# Substitutions in a minibinder directed at a plasmid stabilization protein

A loop tyrosine, offering both an aromatic ring and a hydroxyl group, is the most distinctive residue of the site examined here. It belongs to the target, a plasmid stabilization protein from the Terrabacteria group, which was paired with a helical minibinder of 84 residues. All structures and binding effects described here were predicted by computation, not measured.

Target sequence: MNHVNFTESARNDMFQIASFIMTDSGFKETALEYIKKLEVGILSLKNYPERGSIPRYKILRLQGYRILMIESHLVFYKINDQNKMVIVYRILHQKTAYFNFL

Starting binder sequence: MSSEEVVSKLSKKELKALRLAAKILYGVAVGDEFDEDLDKESIKVVKEIKKEQGLEDISDEELMAKYIDIGMEHFDYLSKVFSQ

Predicted structure:
Amino acid sequence: MNHVNFTESARNDMFQIASFIMTDSGFKETALEYIKKLEVGILSLKNYPERGSIPRYKILRLQGYRILMIESHLVFYKINDQNKMVIVYRILHQKTAYFNFL
Amino acid sequence: MSSEEVVSKLSKKELKALRLAAKILYGVAVGDEFDEDLDKESIKVVKEIKKEQGLEDISDEELMAKYIDIGMEHFDYLSKVFSQ
Repeated sequence: MNHVNFTESARNDMFQIASFIMTDSGFKETALEYIKKLEVGILSLKNYPERGSIPRYKILRLQGYRILMIESHLVFYKINDQNKMVIVYRILHQKTAYFNFL
Repeated sequence: MSSEEVVSKLSKKELKALRLAAKILYGVAVGDEFDEDLDKESIKVVKEIKKEQGLEDISDEELMAKYIDIGMEHFDYLSKVFSQ
């Protein structure tokens, strides 16, 4: 069983997600319920560290990233087999806006 | 440091690397299909930055990690600035 650790950035991402949902919905309980769903899904990595997909882009894959989708968010994490750890680096919104990049 | 300050300190090639990193992250976030040309171009730009800055001793992956990290940290800002 792996330990799941969050970077400071990942903890901040969780806080920002909760803040956004509170502002958008007007309800603290809605934000807390969503955060619980994220946490439950992320903590499943204790037993199933390889359930996230391996990205095809070399710049992500060669750094060791795996990506787990939970609700509307993508969890970027890495597995440290030597220490039996999963490290969550960032939690990004699946779809922020529809636009063309140049 | 603010997103604007981070971007203002980057060279033209570094801004290109960051644009490519942001484009990759955005594509992943919206579920776009893998873009092999985008993948190759990101590595090519990193090699150019290494020559420009005299960083040939570090790996391409290590230098690109810098722009991925910036891209993740400032994702919302960069999505707006680079969209057109």

In the starting model, target Y57 was surrounded by binder helix 2, helix 3 and the loop between them. Binder helix 4 ran from target I59, past target F76 and R90, to target F101. Each step introduced substitutions into the current lead, the binder ranked highest up to that point.

## Step 1: G27K and D39E

Once the binder acquired G27K and D39E, the complex was predicted to be more stable. In helix 3, D39 had lain against target Y57 and K58, hydrogen-bonding to the K58 backbone. E39, longer by a methylene, kept these contacts and also reached the backbone of target I59. In helix 2, K27 brushed target Y57, where glycine had lacked a lasting contact. Either the added reach or the removal of a helical glycine may have helped, and both substitutions were carried forward.

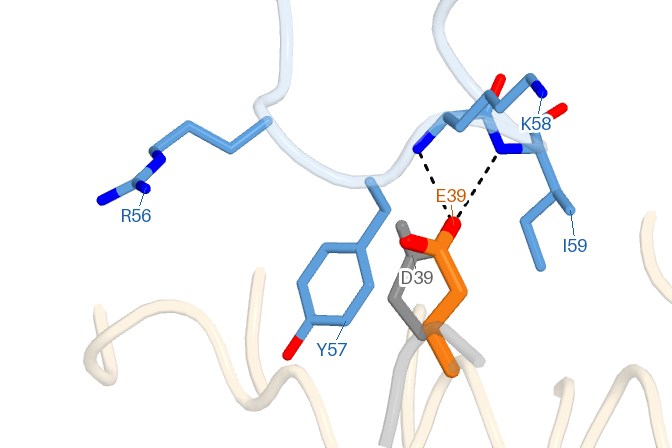
Binder D39E beside target R56, Y57, K58 and I59, with the old side chain gray, the new one orange and target residues blue. In every panel, a dashed line is a polar contact in that particular model; the text goes by what most predictions agree on, which may be fewer bonds.

## Step 2: A29G and F34N

With A29G and F34N, the binder's modelled hold on the target loosened greatly. The methyl of helix 2 residue A29 had rested on target F76 and L92, whereas glycine only grazed target L74 and Q94. In the binder loop, N34 hydrogen-bonded to target R56 but gave up the ring's packing against R56 and Y57. Lost nonpolar surface probably cost more than this bond returned, and the pair was discarded.

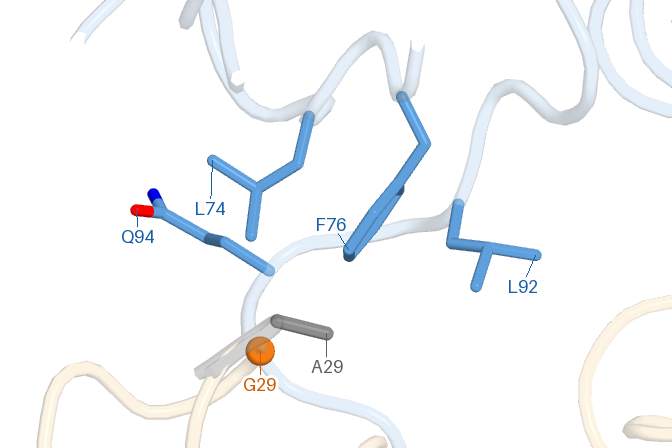
Binder A29G with target L74, F76, L92 and Q94.

## Step 3: F34V and S79A

Predicted binding by the F34V and S79A variant trailed that of the current lead. V34 still met target Y57 but no longer reached R56, suggesting that a ring spans them better. In helix 4, position 79 exchanged target F99 for Y98. Neither substitution was kept.

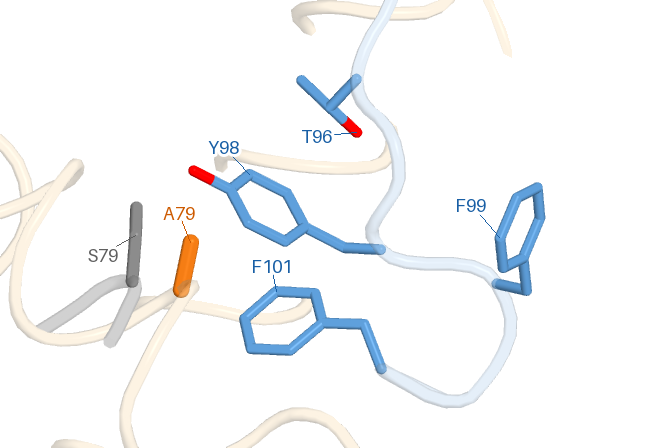
Binder S79A with target T96, Y98, F99 and F101.

## Step 4: A65Q and S83F

The computed outcome of A65Q and S83F was a strongly destabilized complex. In helix 4, Q65 added a hydrogen bond to target Q63, which alanine had already touched, while binder D69 lost its own bond to that residue. Near the binder's C terminus, position 83 moved from target F99 to F101. The salt bridge from binder E61 to target K58 also disappeared, so losses elsewhere may have outweighed local gains. Both substitutions were dropped.

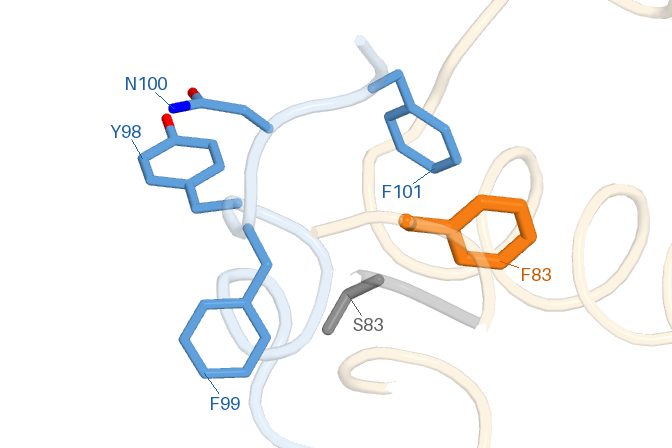
Binder S83F with target Y98, F99, N100 and F101.

## Step 5: D35I and L38F

Predicted affinity after D35I and L38F was sharply reduced. Loop residue D35 had hydrogen-bonded through its backbone to target Y57, and isoleucine offered only packing. In helix 3, L38 had grazed the same tyrosine, but F38 found no lasting partner. The more hydrophobic pair apparently fitted less well around target Y57 and was rejected.

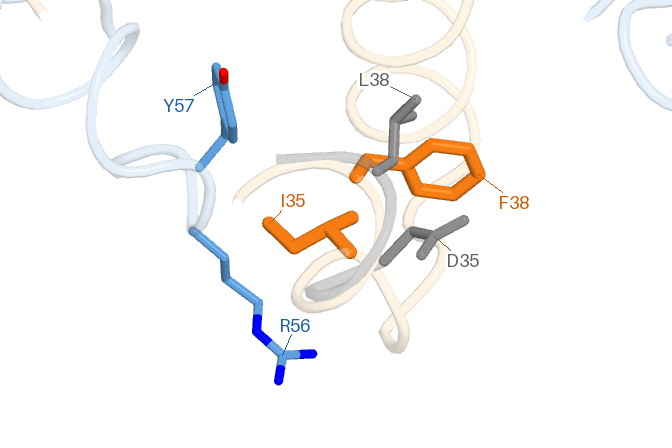
Binder D35I and L38F with target R56 and Y57.

## Step 6: F34Y and F75Y

When the binder acquired F34Y and F75Y, the complex was computed to be more stable. Y34 preserved the ring's contacts with target R56 and Y57. In helix 4, Y75 stayed against target L92 but left F99. The contacts did not explain the gain, although hydroxyl groups can suit partly exposed rings. Both tyrosines entered the current lead.

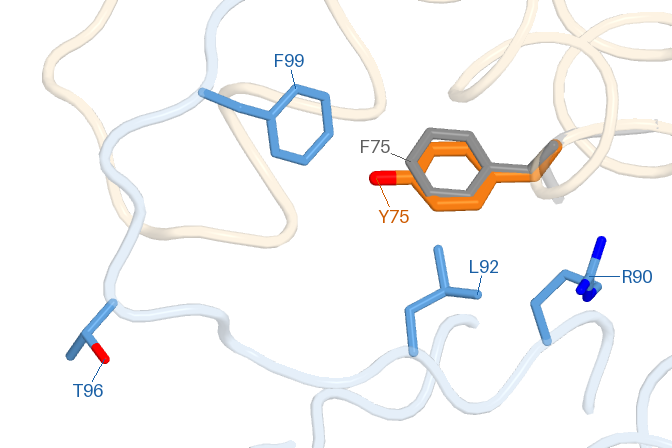
Binder F75Y with target R90, L92, T96 and F99.

## Step 7: A65Q and Q84Y

With A65Q and Q84Y, the predicted hold on the target loosened. Q65 lay against target Q63, as alanine had, while terminal Y84 lost glutamine's faint contact with target L102. Binder K23 and Y26 also parted from target F101 and F99, respectively, pointing to poorer engagement of the target's C-terminal segment. The pair was set aside.

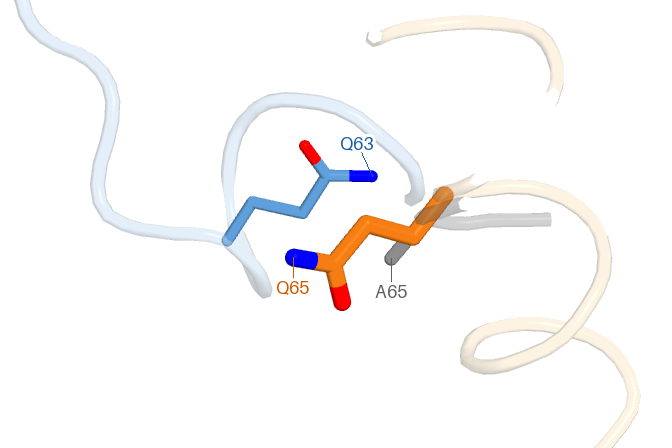
Binder A65Q with target Q63.

## Step 8: V28P and L38R

Modelled binding by the V28P and L38R variant fell far behind that of the current lead. V28 had bridged target Y57, I67 and F76, whereas proline touched I67 and L74. R38 gained a hydrogen bond to target Y57, but the binder shifted and its A29 left target F76 and L92. Proline, lacking an amide hydrogen, plausibly distorted helix 2. Neither substitution was retained.

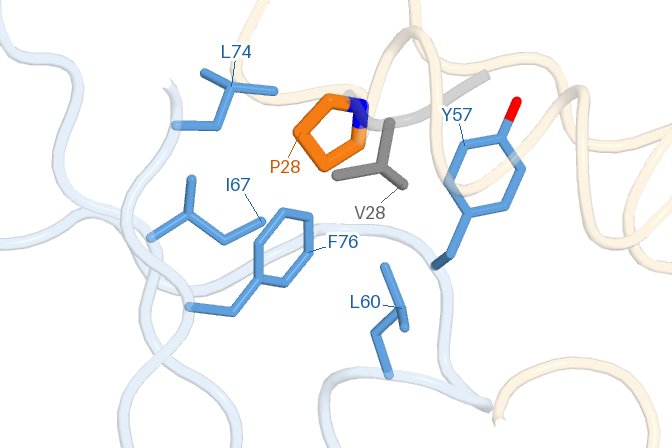
Binder V28P with target Y57, L60, I67, L74 and F76.

## Step 9: E62D and L78A

The predicted outcome of E62D and L78A was essentially unchanged stability of the complex. Both positions lay in helix 4. Neither acid at position 62 engaged the target steadily, and alanine, like leucine, only skimmed target F101. These side chains therefore seemed peripheral, and the current lead stood.

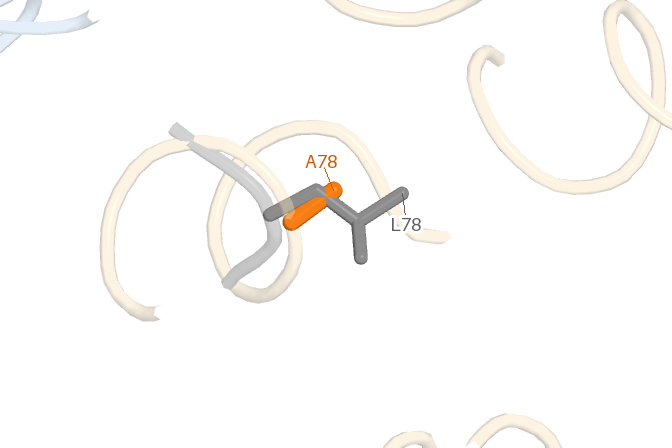
Binder L78A, with no target residue near enough to be drawn.

## Step 10: L78M and S83H

Computed affinity after L78M and S83H was reduced. M78 lost the marginal contact with target F101, and H83 lost serine's contact with target F99. Binder K23 also left target F101. A poorer fit to the target's C-terminal segment was again a likely cause, and the pair was discarded.

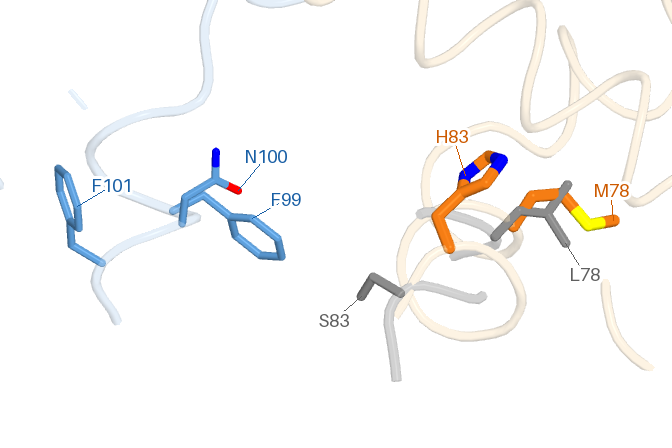
Binder S83H and L78M with target F99, N100 and F101.

## Step 11: E39D and Y75F

Once the binder acquired the reversions E39D and Y75F, the complex was expected to be less stable. The shorter D39 lost the hydrogen bond to the target I59 backbone. F75 kept target L92 and added K95, while binder A29 left target F76 and L92. At least one of E39 and Y75 thus appeared to matter, and both remained in the current lead.

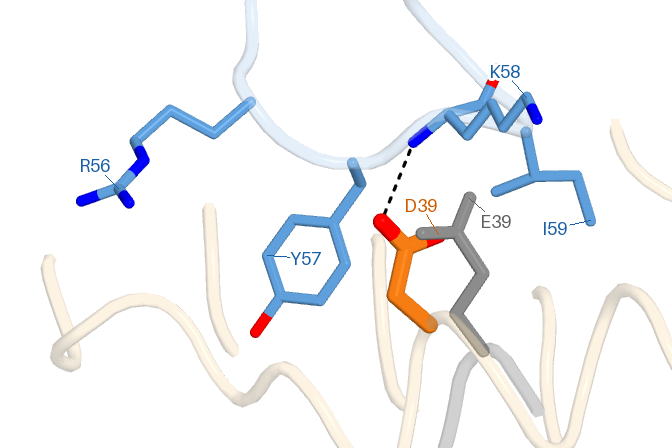
Binder E39D with target R56, Y57, K58 and I59.

## Step 12: K23A and L78D

With K23A and L78D, the computed hold on the target loosened markedly. In helix 2, K23 had leaned on target F101, presumably through its aliphatic stem, and alanine fell short. D78 traded a light touch on target F101 for a hydrogen bond to N100, but the binder repositioned, and its Y26 and F82 lost target F99 and F101, respectively. The polar gain probably could not offset the lost aromatic packing, and the variant was rejected.

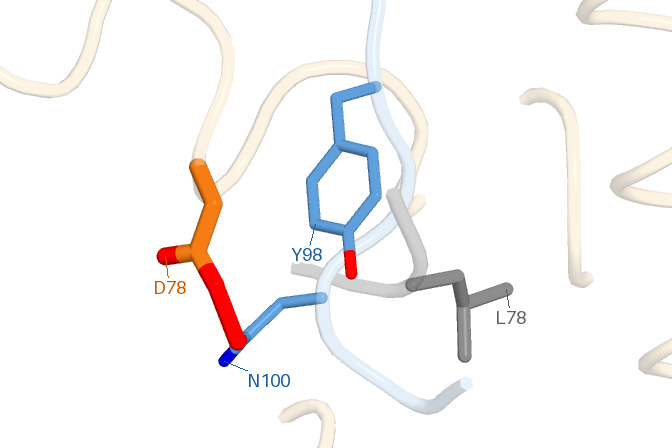
Binder L78D with target Y98 and N100, the old binder superimposed on the new pose.

## Step 13: A29V and S79L

Predicted binding by the A29V and S79L variant surpassed that of the current lead. V29 kept alanine's contacts with target F76 and L92 and extended to Q94. S79 had only skimmed target F99 and F101, whereas leucine settled against Y98 and F101. Either larger side chain may have buried more nonpolar surface, and both were carried forward.

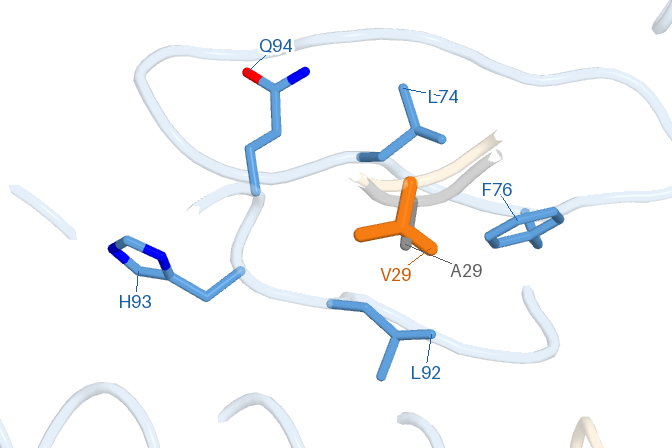
Binder A29V with target L74, F76, L92, H93 and Q94.

## Step 14: E39K and L78R

The modelled outcome of E39K and L78R was severe destabilization of the complex. The binder could not be placed reliably, so no new contacts could be read. Lysine cannot accept the hydrogen bonds that E39 had received from the backbone of target K58 and I59, and target K58 might repel it, although R78 may also have contributed. Neither was kept.

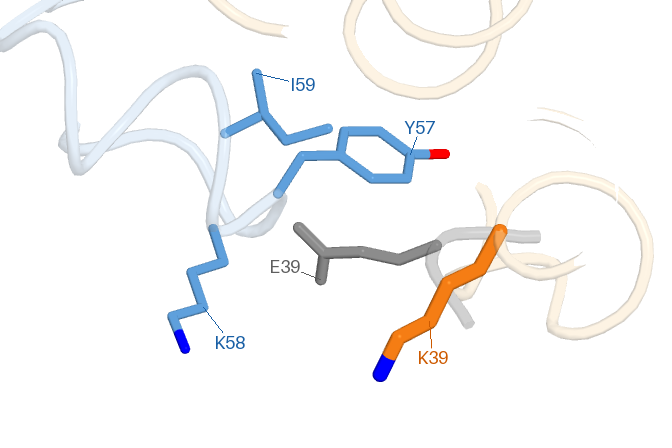
Binder E39K with target Y57, K58 and I59.

## Step 15: V29I and Y75R

Expected affinity after V29I and Y75R was reduced. I29 added target L74 to valine's contacts, and R75 stayed on target L92 while hydrogen-bonding to T96. However, binder D76 lost its salt bridge to target R90, and binder V28 left target I67. Crowding by isoleucine or a new positive charge near target R90 could have been responsible. The pair was dropped.

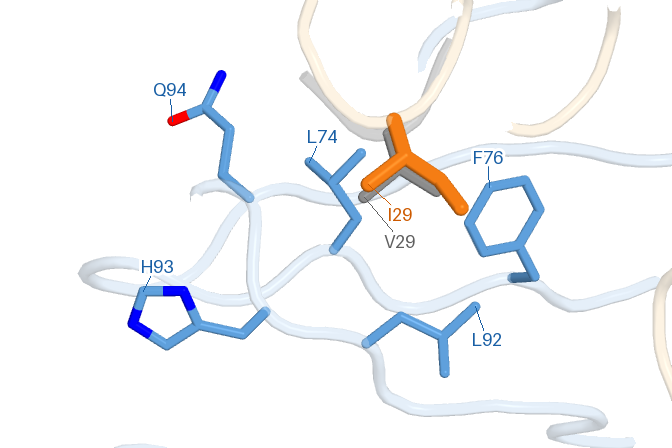
Binder V29I with target L74, F76, L92, H93 and Q94.

## Step 16: V30L and A65P

When the binder acquired V30L and A65P, the complex was predicted to be less stable. In helix 2, V30 had grazed target Q94 and T96, and leucine lay more fully against K95 and T96. P65 still touched target Q63, but binder D69 lost its hydrogen bond there, possibly because proline strained helix 4. The current lead was retained.

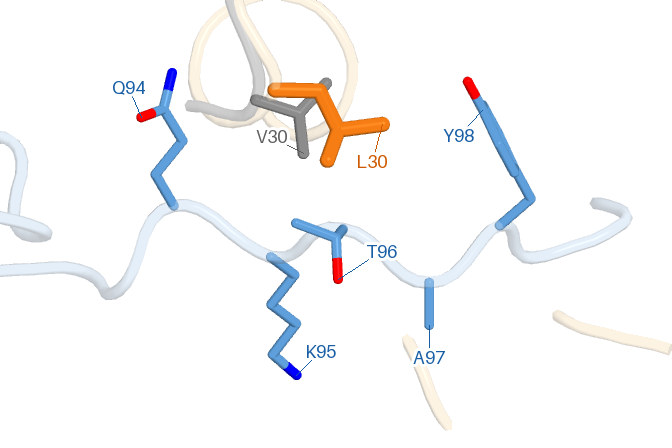
Binder V30L with target Q94, K95, T96, A97 and Y98.

## The final design

The best design arose in step 13 and carried G27K, A29V, F34Y, D39E, F75Y and S79L. Its predicted binding far exceeded that of the starting binder.

Final binder sequence: MSSEEVVSKLSKKELKALRLAAKILYKVVVGDEYDEDLEKESIKVVKEIKKEQGLEDISDEELMAKYIDIGMEHYDYLLKVFSQ

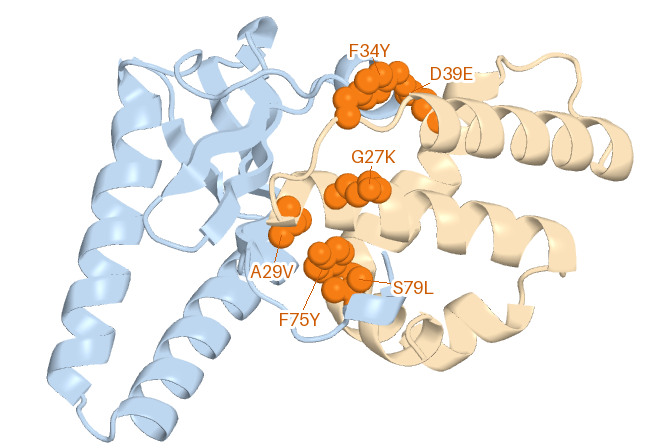
The final complex, with the target pale blue, the binder pale orange and side chains that differ from the start as orange spheres.

## What the target favored

Because substitutions came in pairs, preferences at single positions remained inferences. Around target Y57, the predictions favored an aromatic ring at binder position 34, a backbone hydrogen bond from D35, and a glutamate at 39 to reach the backbone of target K58 and I59. On the nonpolar patch of target I67, F76 and L92, they favored valines at binder positions 28 and 29 and tyrosine at 75. Against target Y98 and F101, they favored leucine at binder position 79, with binder K23 and F82 also covering F101. Binder acids E61, D69 and D76 paired with target K58, Q63 and R90, respectively.

The predictions disfavored variants that placed proline in the contacting helices, trimmed binder position 23, 29 or 34, reversed the charge at 39, or put a ring at 83. New hydrogen bonds did not rescue variants that surrendered established packing or salt bridges.